# Reshaping a two-helix interface on a carbonic anhydrase

An aspartate dominates this site. It sits on a target helix beside a valine and an alanine, so a binder must satisfy its negative charge while covering greasy neighbours. The target is a carbonic anhydrase from leotiomyceta, an enzyme family that interconverts carbon dioxide and bicarbonate. The binder is a 73-residue minibinder. Every structure and binding outcome below was computed from predicted interfaces; nothing has been measured.

Target sequence: MAYPTIAELVERSKETAKTHKPVMSGNERRARGIKMSATLVLACVDPRSTPEHIFDLKPTEVIVHRSAAGNVSSAIEDILALDVLVGLDEIMVIHHTDCGCLRYSNESMRKEIISRIGPEHADVINAMDFGAITDVEESTKSDIAWLKQSPLLRKELSDRAQGYVYDVVTAELRRVA

Starting binder sequence: SPFNAFSSRDDQIMGRLLQRNIIRGTLTLEKADYFLRYLRRRHREAIKAGSSDAEQEAFRETIAMAERGKAAL

Here is the predicted structure of the unmutated complex.
């Protein structure tokens, strides 16, 4: 099975546009007094851990953020901005089993990238982190602890943060923090 | 942003990575030392190359940011 190209995705969009029903904007909902979803779900970029699929989401039910391993620290700017724009109620952090971020360290990823692009930019690459984890459950707990300790987040928001491990084989979702 | 005063794209990126580590609470003593070594070297090179006053001030400000970040650890 061949995966779609960008051109094929554009053609798909033309077909789905024919039956598209616009969703109401957040500004329009506020103007009408309609309660908005205020749950933020963070998950890994891995397509096996897709909150829209896991929870059978309809548009606007939750806000979804994706990062390597479902890492929360890389999302802090977005979390802060969303809290201003929407007034977040809860944050859900999902890490998943068999995560690709278990297969490398930040060091091994840096070495691989430098080997590909050459040494000219090595200092910049060596200053980067790539979301490496060593244990799915512990990395989830660490992310929740990080949220709870952040001086930048509203305390009500960080106090409600919850962490889960999603099993990509069984679809079990288990709370760990 | 002080980082926009850097003429080198790598220097701009390095400054942003430093700031992101501070904001994200991921700065360690090892990382802070790495940032300081890089920035101090680049600052000396920029002075030798006759860089603008704005760029030299950006290096001083960014180094101070790294020093404060390190001191907080």
């Amino acid at each position: 099975m061949a995966y779609p190209t960008i051109a094929e995705l554009v053609e798909r969009s033309k077909e789905t546009a024919k039956t598209h029903k616009p969703v109401m904007s957040g500004n329009e909902r506020r103007a009408r007094g309609i309660k908005m979803s205020a749950t933020l779900v963070l998950a890994c970029v891995d397509p096996r851990s897709t909150p829209e699929h896991i929870f059978d989401l309809k548009p606007t039910e939750v806000i979804v953020h994706r990062s390597a391993a479902g890492n929360v620290s890389s999302a802090i700017e977005d979390i802060l901005a969303l809290d201003v724009l929407v007034g977040l109620d809860e944050i859900m952090v999902i890490h998943h089993t068999d995560c690709g971020c278990l297969r490398y360290s930040n060091e091994s990823m840096r070495k691989e990238i430098i080997s590909r692009i050459g040494p000219e930019h090595a200092d910049v690459i060596n200053a980067m982190d790539f979301g490496a984890i060593t244990d799915v459950e512990e990395s989830t707990k660490s992310d929740i602890a990080w949220l709870k300790q952040s001086p930048l987040l509203r305390k009500e928001l960080s106090d409600r943060a919850q962490g889960y491990v999603y099993d990509v084989v069984t679809a079990e979702l288990r709370r760990v923090a | 942003s002080p980082f926009n005063a850097f003429s080198s794209r790598d220097d701009q990126i390095m400054g942003r990575l430093l700031q992101r580590n501070i904001i994200r609470g991921t700065l360690t003593l090892e990382k802070a030392d790495y940032f300081l070594r890089y920035l101090r070297r680049r600052h000396r090179e920029a002075i030798k190359a006759g860089s603008s006053d704005a760029e030299q001030e950006a290096f001083r400000e960014t180094i101070a940011m790294a020093e404060r970040g390190k001191a907080a650890l």

The aspartate is target Asp123, with Val124 and Ala127 close by. In the starting model, binder helix 1 ran from Asp10, near target His121, to Arg24, near target Ser73, Ser74 and Glu77. Helix 2 brought Tyr34, Phe35, Tyr38 and Arg41 to the Asp123 region, and Lys31 to target Asp129.

## Y34H

Tyr34, on binder helix 2, hydrogen-bonded to both the side chain and the backbone of target Asp123. Applied to this binder, Y34H was predicted to be beneficial for binding, a plain gain, and it became the running best. His34 kept the backbone bond and lay against Asp123 and Ala127. A smaller ring that is still polar probably suits this mixed surface.

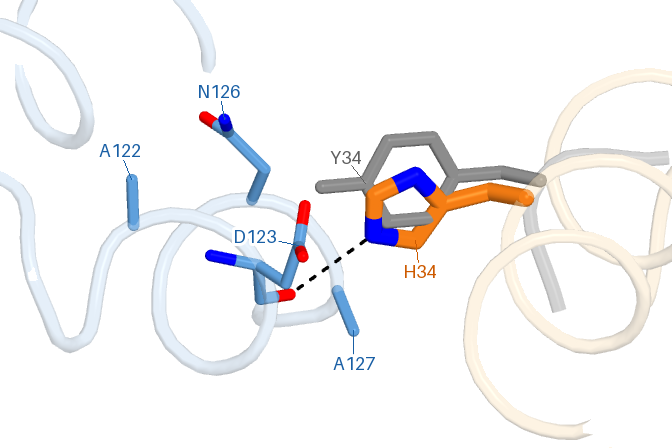
Y34H near target Asp123, Asn126 and Ala127, with the old side chain in gray, the new one in orange and the target in blue. Throughout, dashed lines are the polar contacts of just the one model drawn; a bond that most other predictions lack is treated as absent in the text.

## R20L + R24K + F35M + Y38W

On helix 1, Arg20 only grazed target Glu77, while Arg24 paired with Glu77 and also reached Ser73, Ser74, Ile76 and Trp146. On helix 2, Phe35 covered Ala127 and Tyr38 met Asp123. Introduced into the running best, the four mutations produced a large predicted loss in binding, and the design was dropped. The model no longer placed any of the four side chains with confidence, so the contacts cannot say which mutation did the harm.

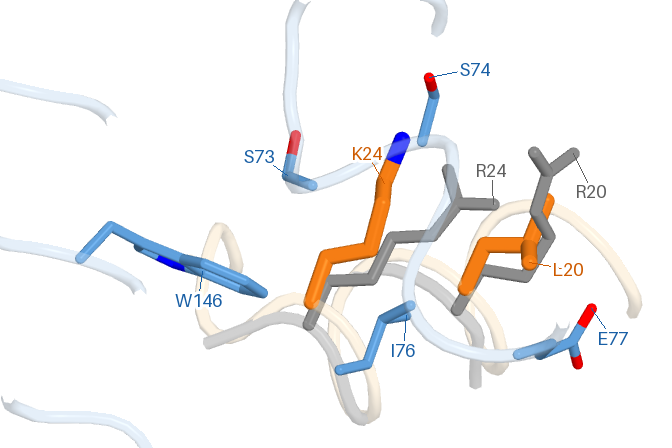
R20L and R24K beside target Ser73, Ser74, Ile76, Glu77 and Trp146.

## I13P

Ile13, in helix 1, rested against target Val124. The sequence containing I13P was predicted to bind the target much more loosely, and the running best stayed as it was. Pro13 made only marginal contact with Val124, although Leu17 now reached that residue. Proline is smaller than isoleucine and fits poorly inside a helix, which probably explains the loss.

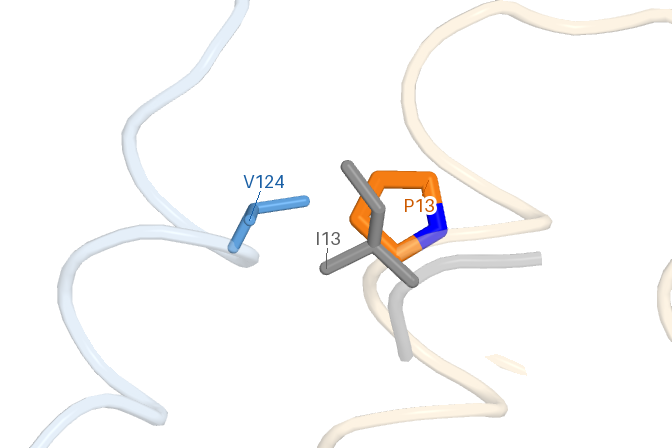
I13P facing target Val124.

## H34K

His34, carried forward from the first design, bonded to the backbone of target Asp123 and covered part of Ala127. For the H34K variant, predicted affinity showed a plain loss, so His34 was retained. Lys34 held no lasting contact with the target, and binder Asp10 lost its packing against His121. Lysine's positive charge was evidently not enough beside Asp123; its flexible chain probably lacks the settled fit of a ring.

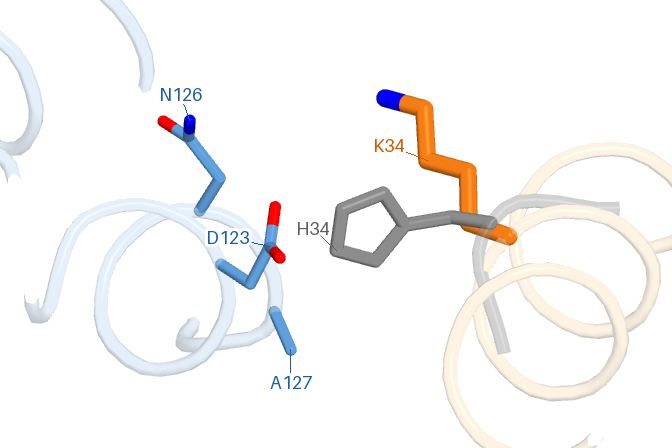
H34K near target Asp123, Asn126 and Ala127.

## I23S

Ile23, on helix 1, made only slight contact with target Ile76 and Leu152. Once I23S was introduced, the binder became neither tighter nor weaker by prediction, and the mutation was not kept. Ser23 gained a hydrogen bond to Glu77. That polar contact may simply have offset the little greasy contact given up.

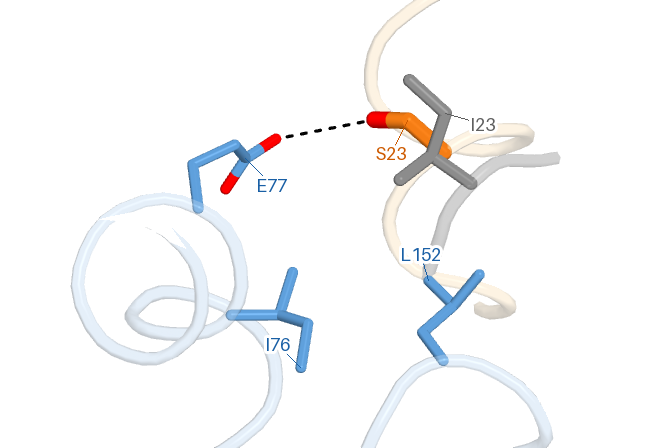
I23S beside target Ile76, Glu77 and Leu152.

## I23A + R24T

This design changed the same Ile23 together with its neighbour Arg24, which still held its salt bridge to target Glu77 and its contacts with Ser73, Ser74, Ile76 and Trp146. Applied to this binder, the pair was predicted to be beneficial, a plain gain, and became the running best. Ala23 scarcely met Leu152. Thr24 kept its backbone hydrogen bond to Trp146 and sat against that residue, while Arg20 gained a hydrogen bond to the backbone of Ser73. Removing the bulky arginine may have given Arg20 room, but the two mutations were not separated.

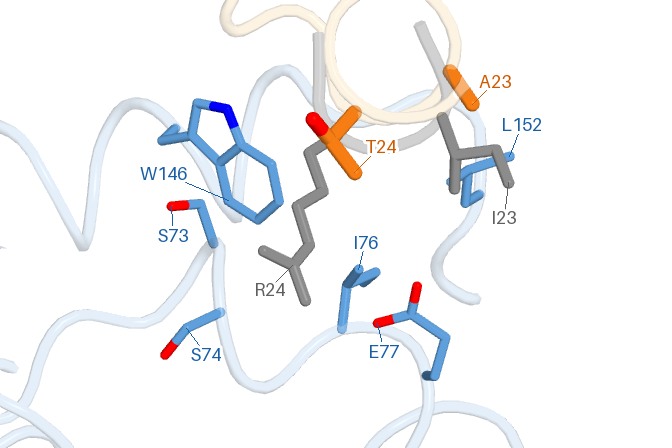
I23A and R24T near target Ser73, Ser74, Ile76, Glu77, Trp146 and Leu152.

## T26I + F35R

Thr26, in the loop between the helices, lay at the edge of target Ser73 and Trp146; Phe35 covered Ala127. Introduced into the running best, the two mutations produced a large loss in predicted binding and were not carried forward. Ile26 settled against Trp146, and Arg35 bonded to the backbone of Ala127 while still covering it. However, Thr24 lost its backbone bond to Trp146 and His34 lost its bond to the backbone of Asp123. A charged side chain probably suits the Ala127 surface less well than phenylalanine, though the mutations came together.

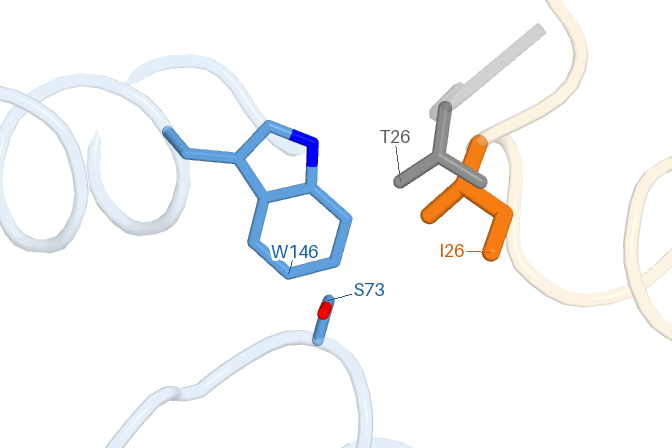
T26I, from the design that also carried F35R, near target Ser73 and Trp146.

## L17F + T24V + T26A + Y38F

Leu17 covered target Ala127 and Met128, Thr24 held Trp146, Thr26 sat at the margin, and Tyr38 met Asp123. The sequence containing all four mutations was predicted to bind much more loosely, leaving the running best in place. Phe17 touched Val124 and Met128 but not Ala127; Val24 shifted from Trp146 to Ile76; Ala26 touched nothing steadily; Phe38 stayed against Asp123. The lost contacts at Ala127 and Trp146 may have contributed, but no single mutation can be blamed.

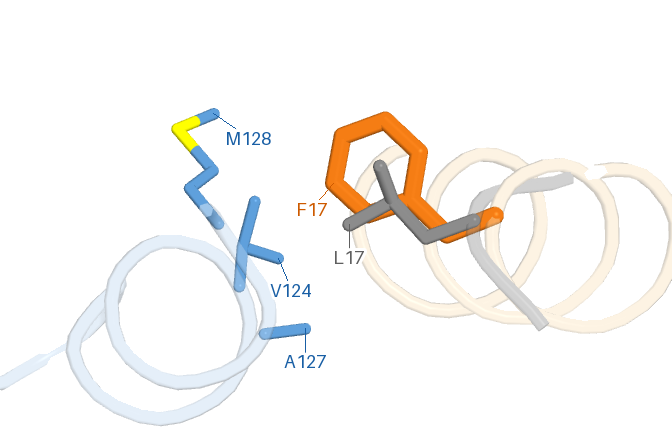
L17F, from the four-mutation design, near target Val124, Ala127 and Met128.

## N21Y

Asn21, on helix 1, just brushed target Asp129. For the N21Y variant, predicted affinity showed a plain loss, and asparagine was kept. Tyr21 did gain a hydrogen bond to the backbone of Ala127 and packed over that residue, but binder Asp10 lost its packing against His121. The larger side chain may have disturbed the fit elsewhere.

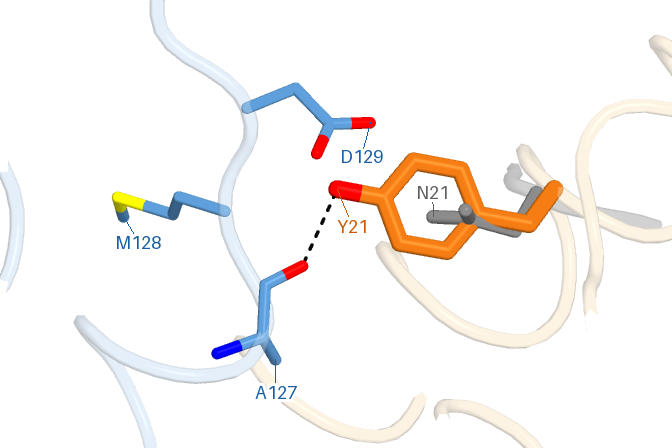
N21Y near target Ala127, Met128 and Asp129.

## I13F + R20L + F35Y + Y38L

Here Ile13 met target Val124, Arg20 formed a salt bridge with Glu77 and bonded to the backbone of Ser73, Phe35 covered Ala127, and Tyr38 met Asp123. Once these mutations were introduced, the binder became a far weaker one by prediction, and the design was set aside. None of the new side chains had a reliable modelled position. Losing the charge that paired with Glu77 is a plausible contributor, but not an isolated one.

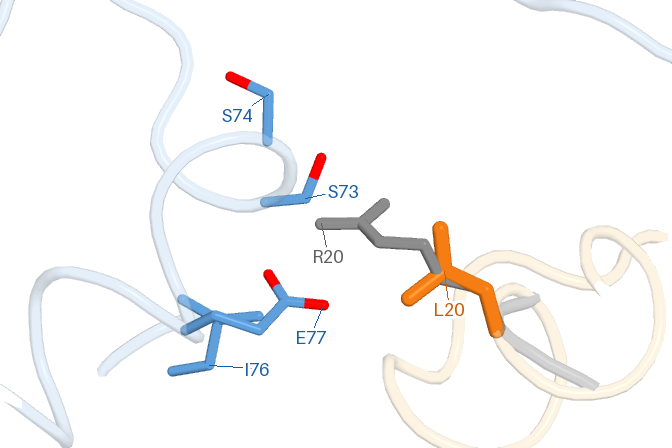
R20L laid onto the earlier design's pose, near target Ser73, Ser74, Ile76 and Glu77.

## M14F

Met14, on helix 1, touched target Asp123, Val124 and Ala127 at once. Applied to this binder, M14F was predicted to be strongly detrimental to binding, and methionine stayed. Phe14 still met Asp123 and Val124 but no longer Ala127. The stiffer aromatic ring probably adapts less well to this surface than methionine's flexible chain.

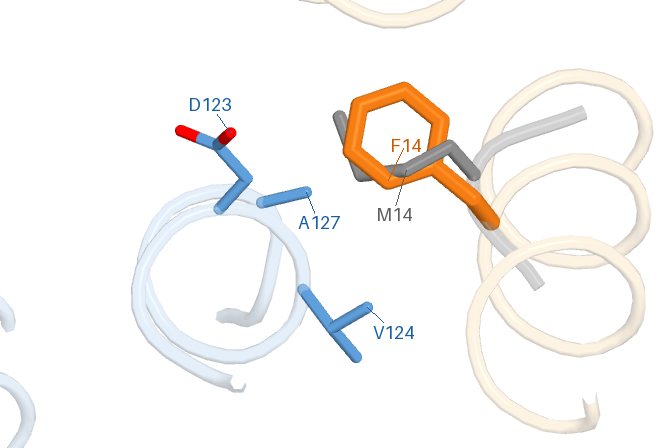
M14F facing target Asp123, Val124 and Ala127.

## D10E + F35L

Asp10, at the start of the helix 1 contacts, hydrogen-bonded to target His121 and packed against it and Val124. Phe35 covered Ala127. Introduced into the running best, the pair produced a large loss in predicted binding and was rejected. Glu10 kept Val124 but lost His121, while Leu35 still covered Ala127. Ile13 and Met14 also gave up contacts, with Val124 and Ala127 respectively. The longer acid may fit poorly beside His121, though this design alone could not separate it from F35L.

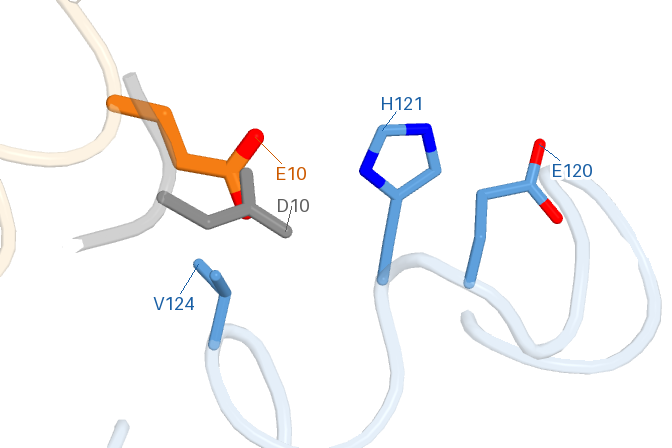
D10E, from the design that also carried F35L, near target Glu120, His121 and Val124.

## D10V + M14K + T24K + K31P

Asp10 held target His121, Met14 covered the Asp123 to Ala127 stretch, Thr24 met Trp146, and Lys31, on helix 2, formed a salt bridge with Asp129. The sequence containing these four mutations was predicted to bind far more loosely, and the running best was unchanged. The model gave no trustworthy placement for any of them. Valine cannot replace aspartate's charge, nor proline lysine's, but the separate effects remain unknown.

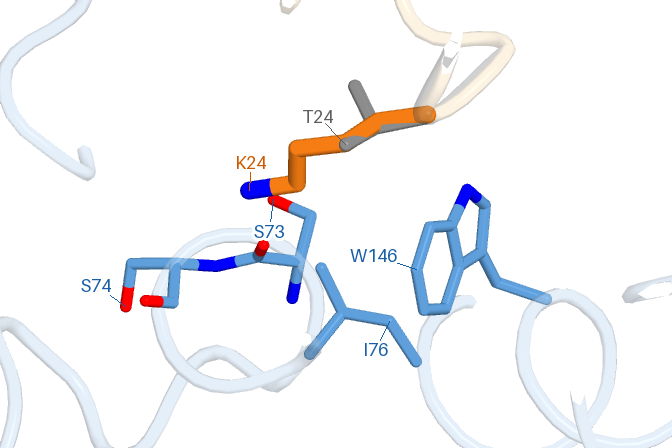
T24K laid onto the earlier design's pose, near target Ser73, Ser74, Ile76 and Trp146.

## D10E

This design made the Asp10 change by itself, at the residue that bonded to target His121 and packed against it and Val124. For the D10E variant, predicted affinity showed a large loss, so aspartate remained. Glu10 kept the hydrogen bond to His121 and the contact with Val124, but no longer packed against His121. Ile13 lost Val124, and His34 lost its contacts with Asp123. Since the charge was unchanged, the extra length is the likely problem.

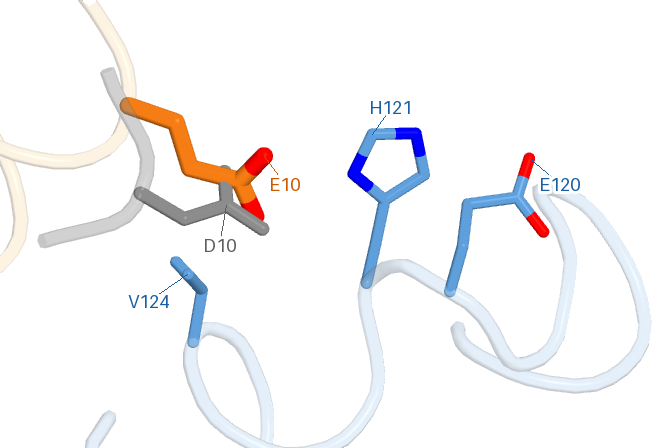
D10E near target Glu120, His121 and Val124.

## R16F + N21Y + A64E + M65L

Asn21 again just brushed target Asp129. Arg16, on helix 1, and Ala64 and Met65, on helix 3, had no steady contact with the target. Once all four mutations were introduced, the binder became a plainly tighter one by prediction, and this design became the running best. Tyr21 bonded to the backbone of Ala127; the other three new residues still touched nothing on the target. N21Y alone had been predicted to weaken binding, so its companions evidently mattered, but the contacts do not show which or how.

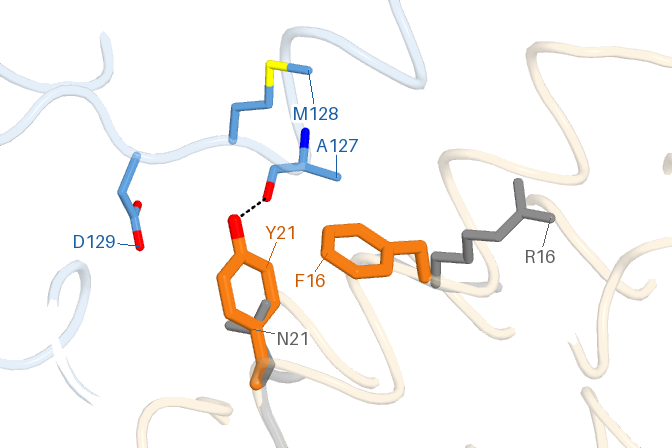
R16F and N21Y near target Ala127, Met128 and Asp129.

## A49S + A72K

Ala49, on helix 2, and Ala72, on helix 3, both lay away from the target. Applied to this binder, the two mutations were predicted to be neutral for binding, and they were not adopted. Ser49 and Lys72 made no steady target contact either, which fits the flat result.

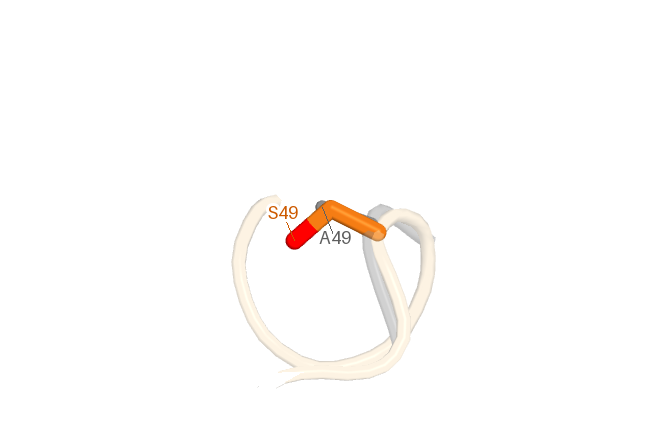
A49S, from the design that also carried A72K, at a position with no target residue nearby.

## The final design

The overall best was the design that added R16F + N21Y + A64E + M65L to Y34H and I23A + R24T. It was predicted to bind far better than the starting binder, with a confidently modelled interface.

Final binder sequence: SPFNAFSSRDDQIMGFLLQRYIATGTLTLEKADHFLRYLRRRHREAIKAGSSDAEQEAFRETIELAERGKAAL

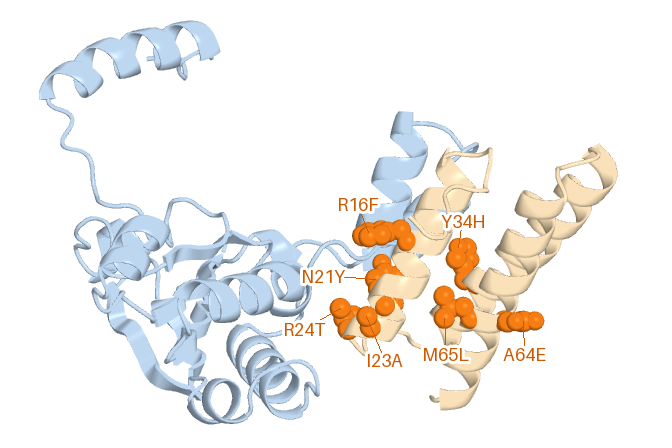
The whole final complex, with the target in pale blue, the binder in pale orange and the side chains that differ from the start as orange spheres.

## What this target wants from a binder

The predictions favor a short acid at binder position 10, facing target His121: glutamate alone brought a large predicted loss. Next to it, they favor flexible or branched greasy side chains against Val124 and Ala127. Ile13 and Met14 are the best supported, since I13P and M14F each failed alone in the predictions. Leu17 was tested only in company.

Around Asp123, position 34 favors histidine over tyrosine, and either over lysine, so a positive charge by itself is not the answer there. Phe35 over Ala127 and Tyr38 against Asp123 are worth keeping: every design that replaced either was predicted to be much worse, though always with other mutations present. Arg41, which forms a salt bridge with Asp123, was never varied.

At the far end, the models favor arginine at 20 to pair with Glu77, and small residues at 23 and 24, a pairing supported only jointly. Lys31 opposite Asp129 looks sensible on charge, but its replacement was never isolated. Tyr21 is favored only alongside its companion mutations.

The main things to avoid are proline within helix 1, added length at position 10, and large bundles of changes across the contact face, which were usually predicted to fail and taught little about any one residue.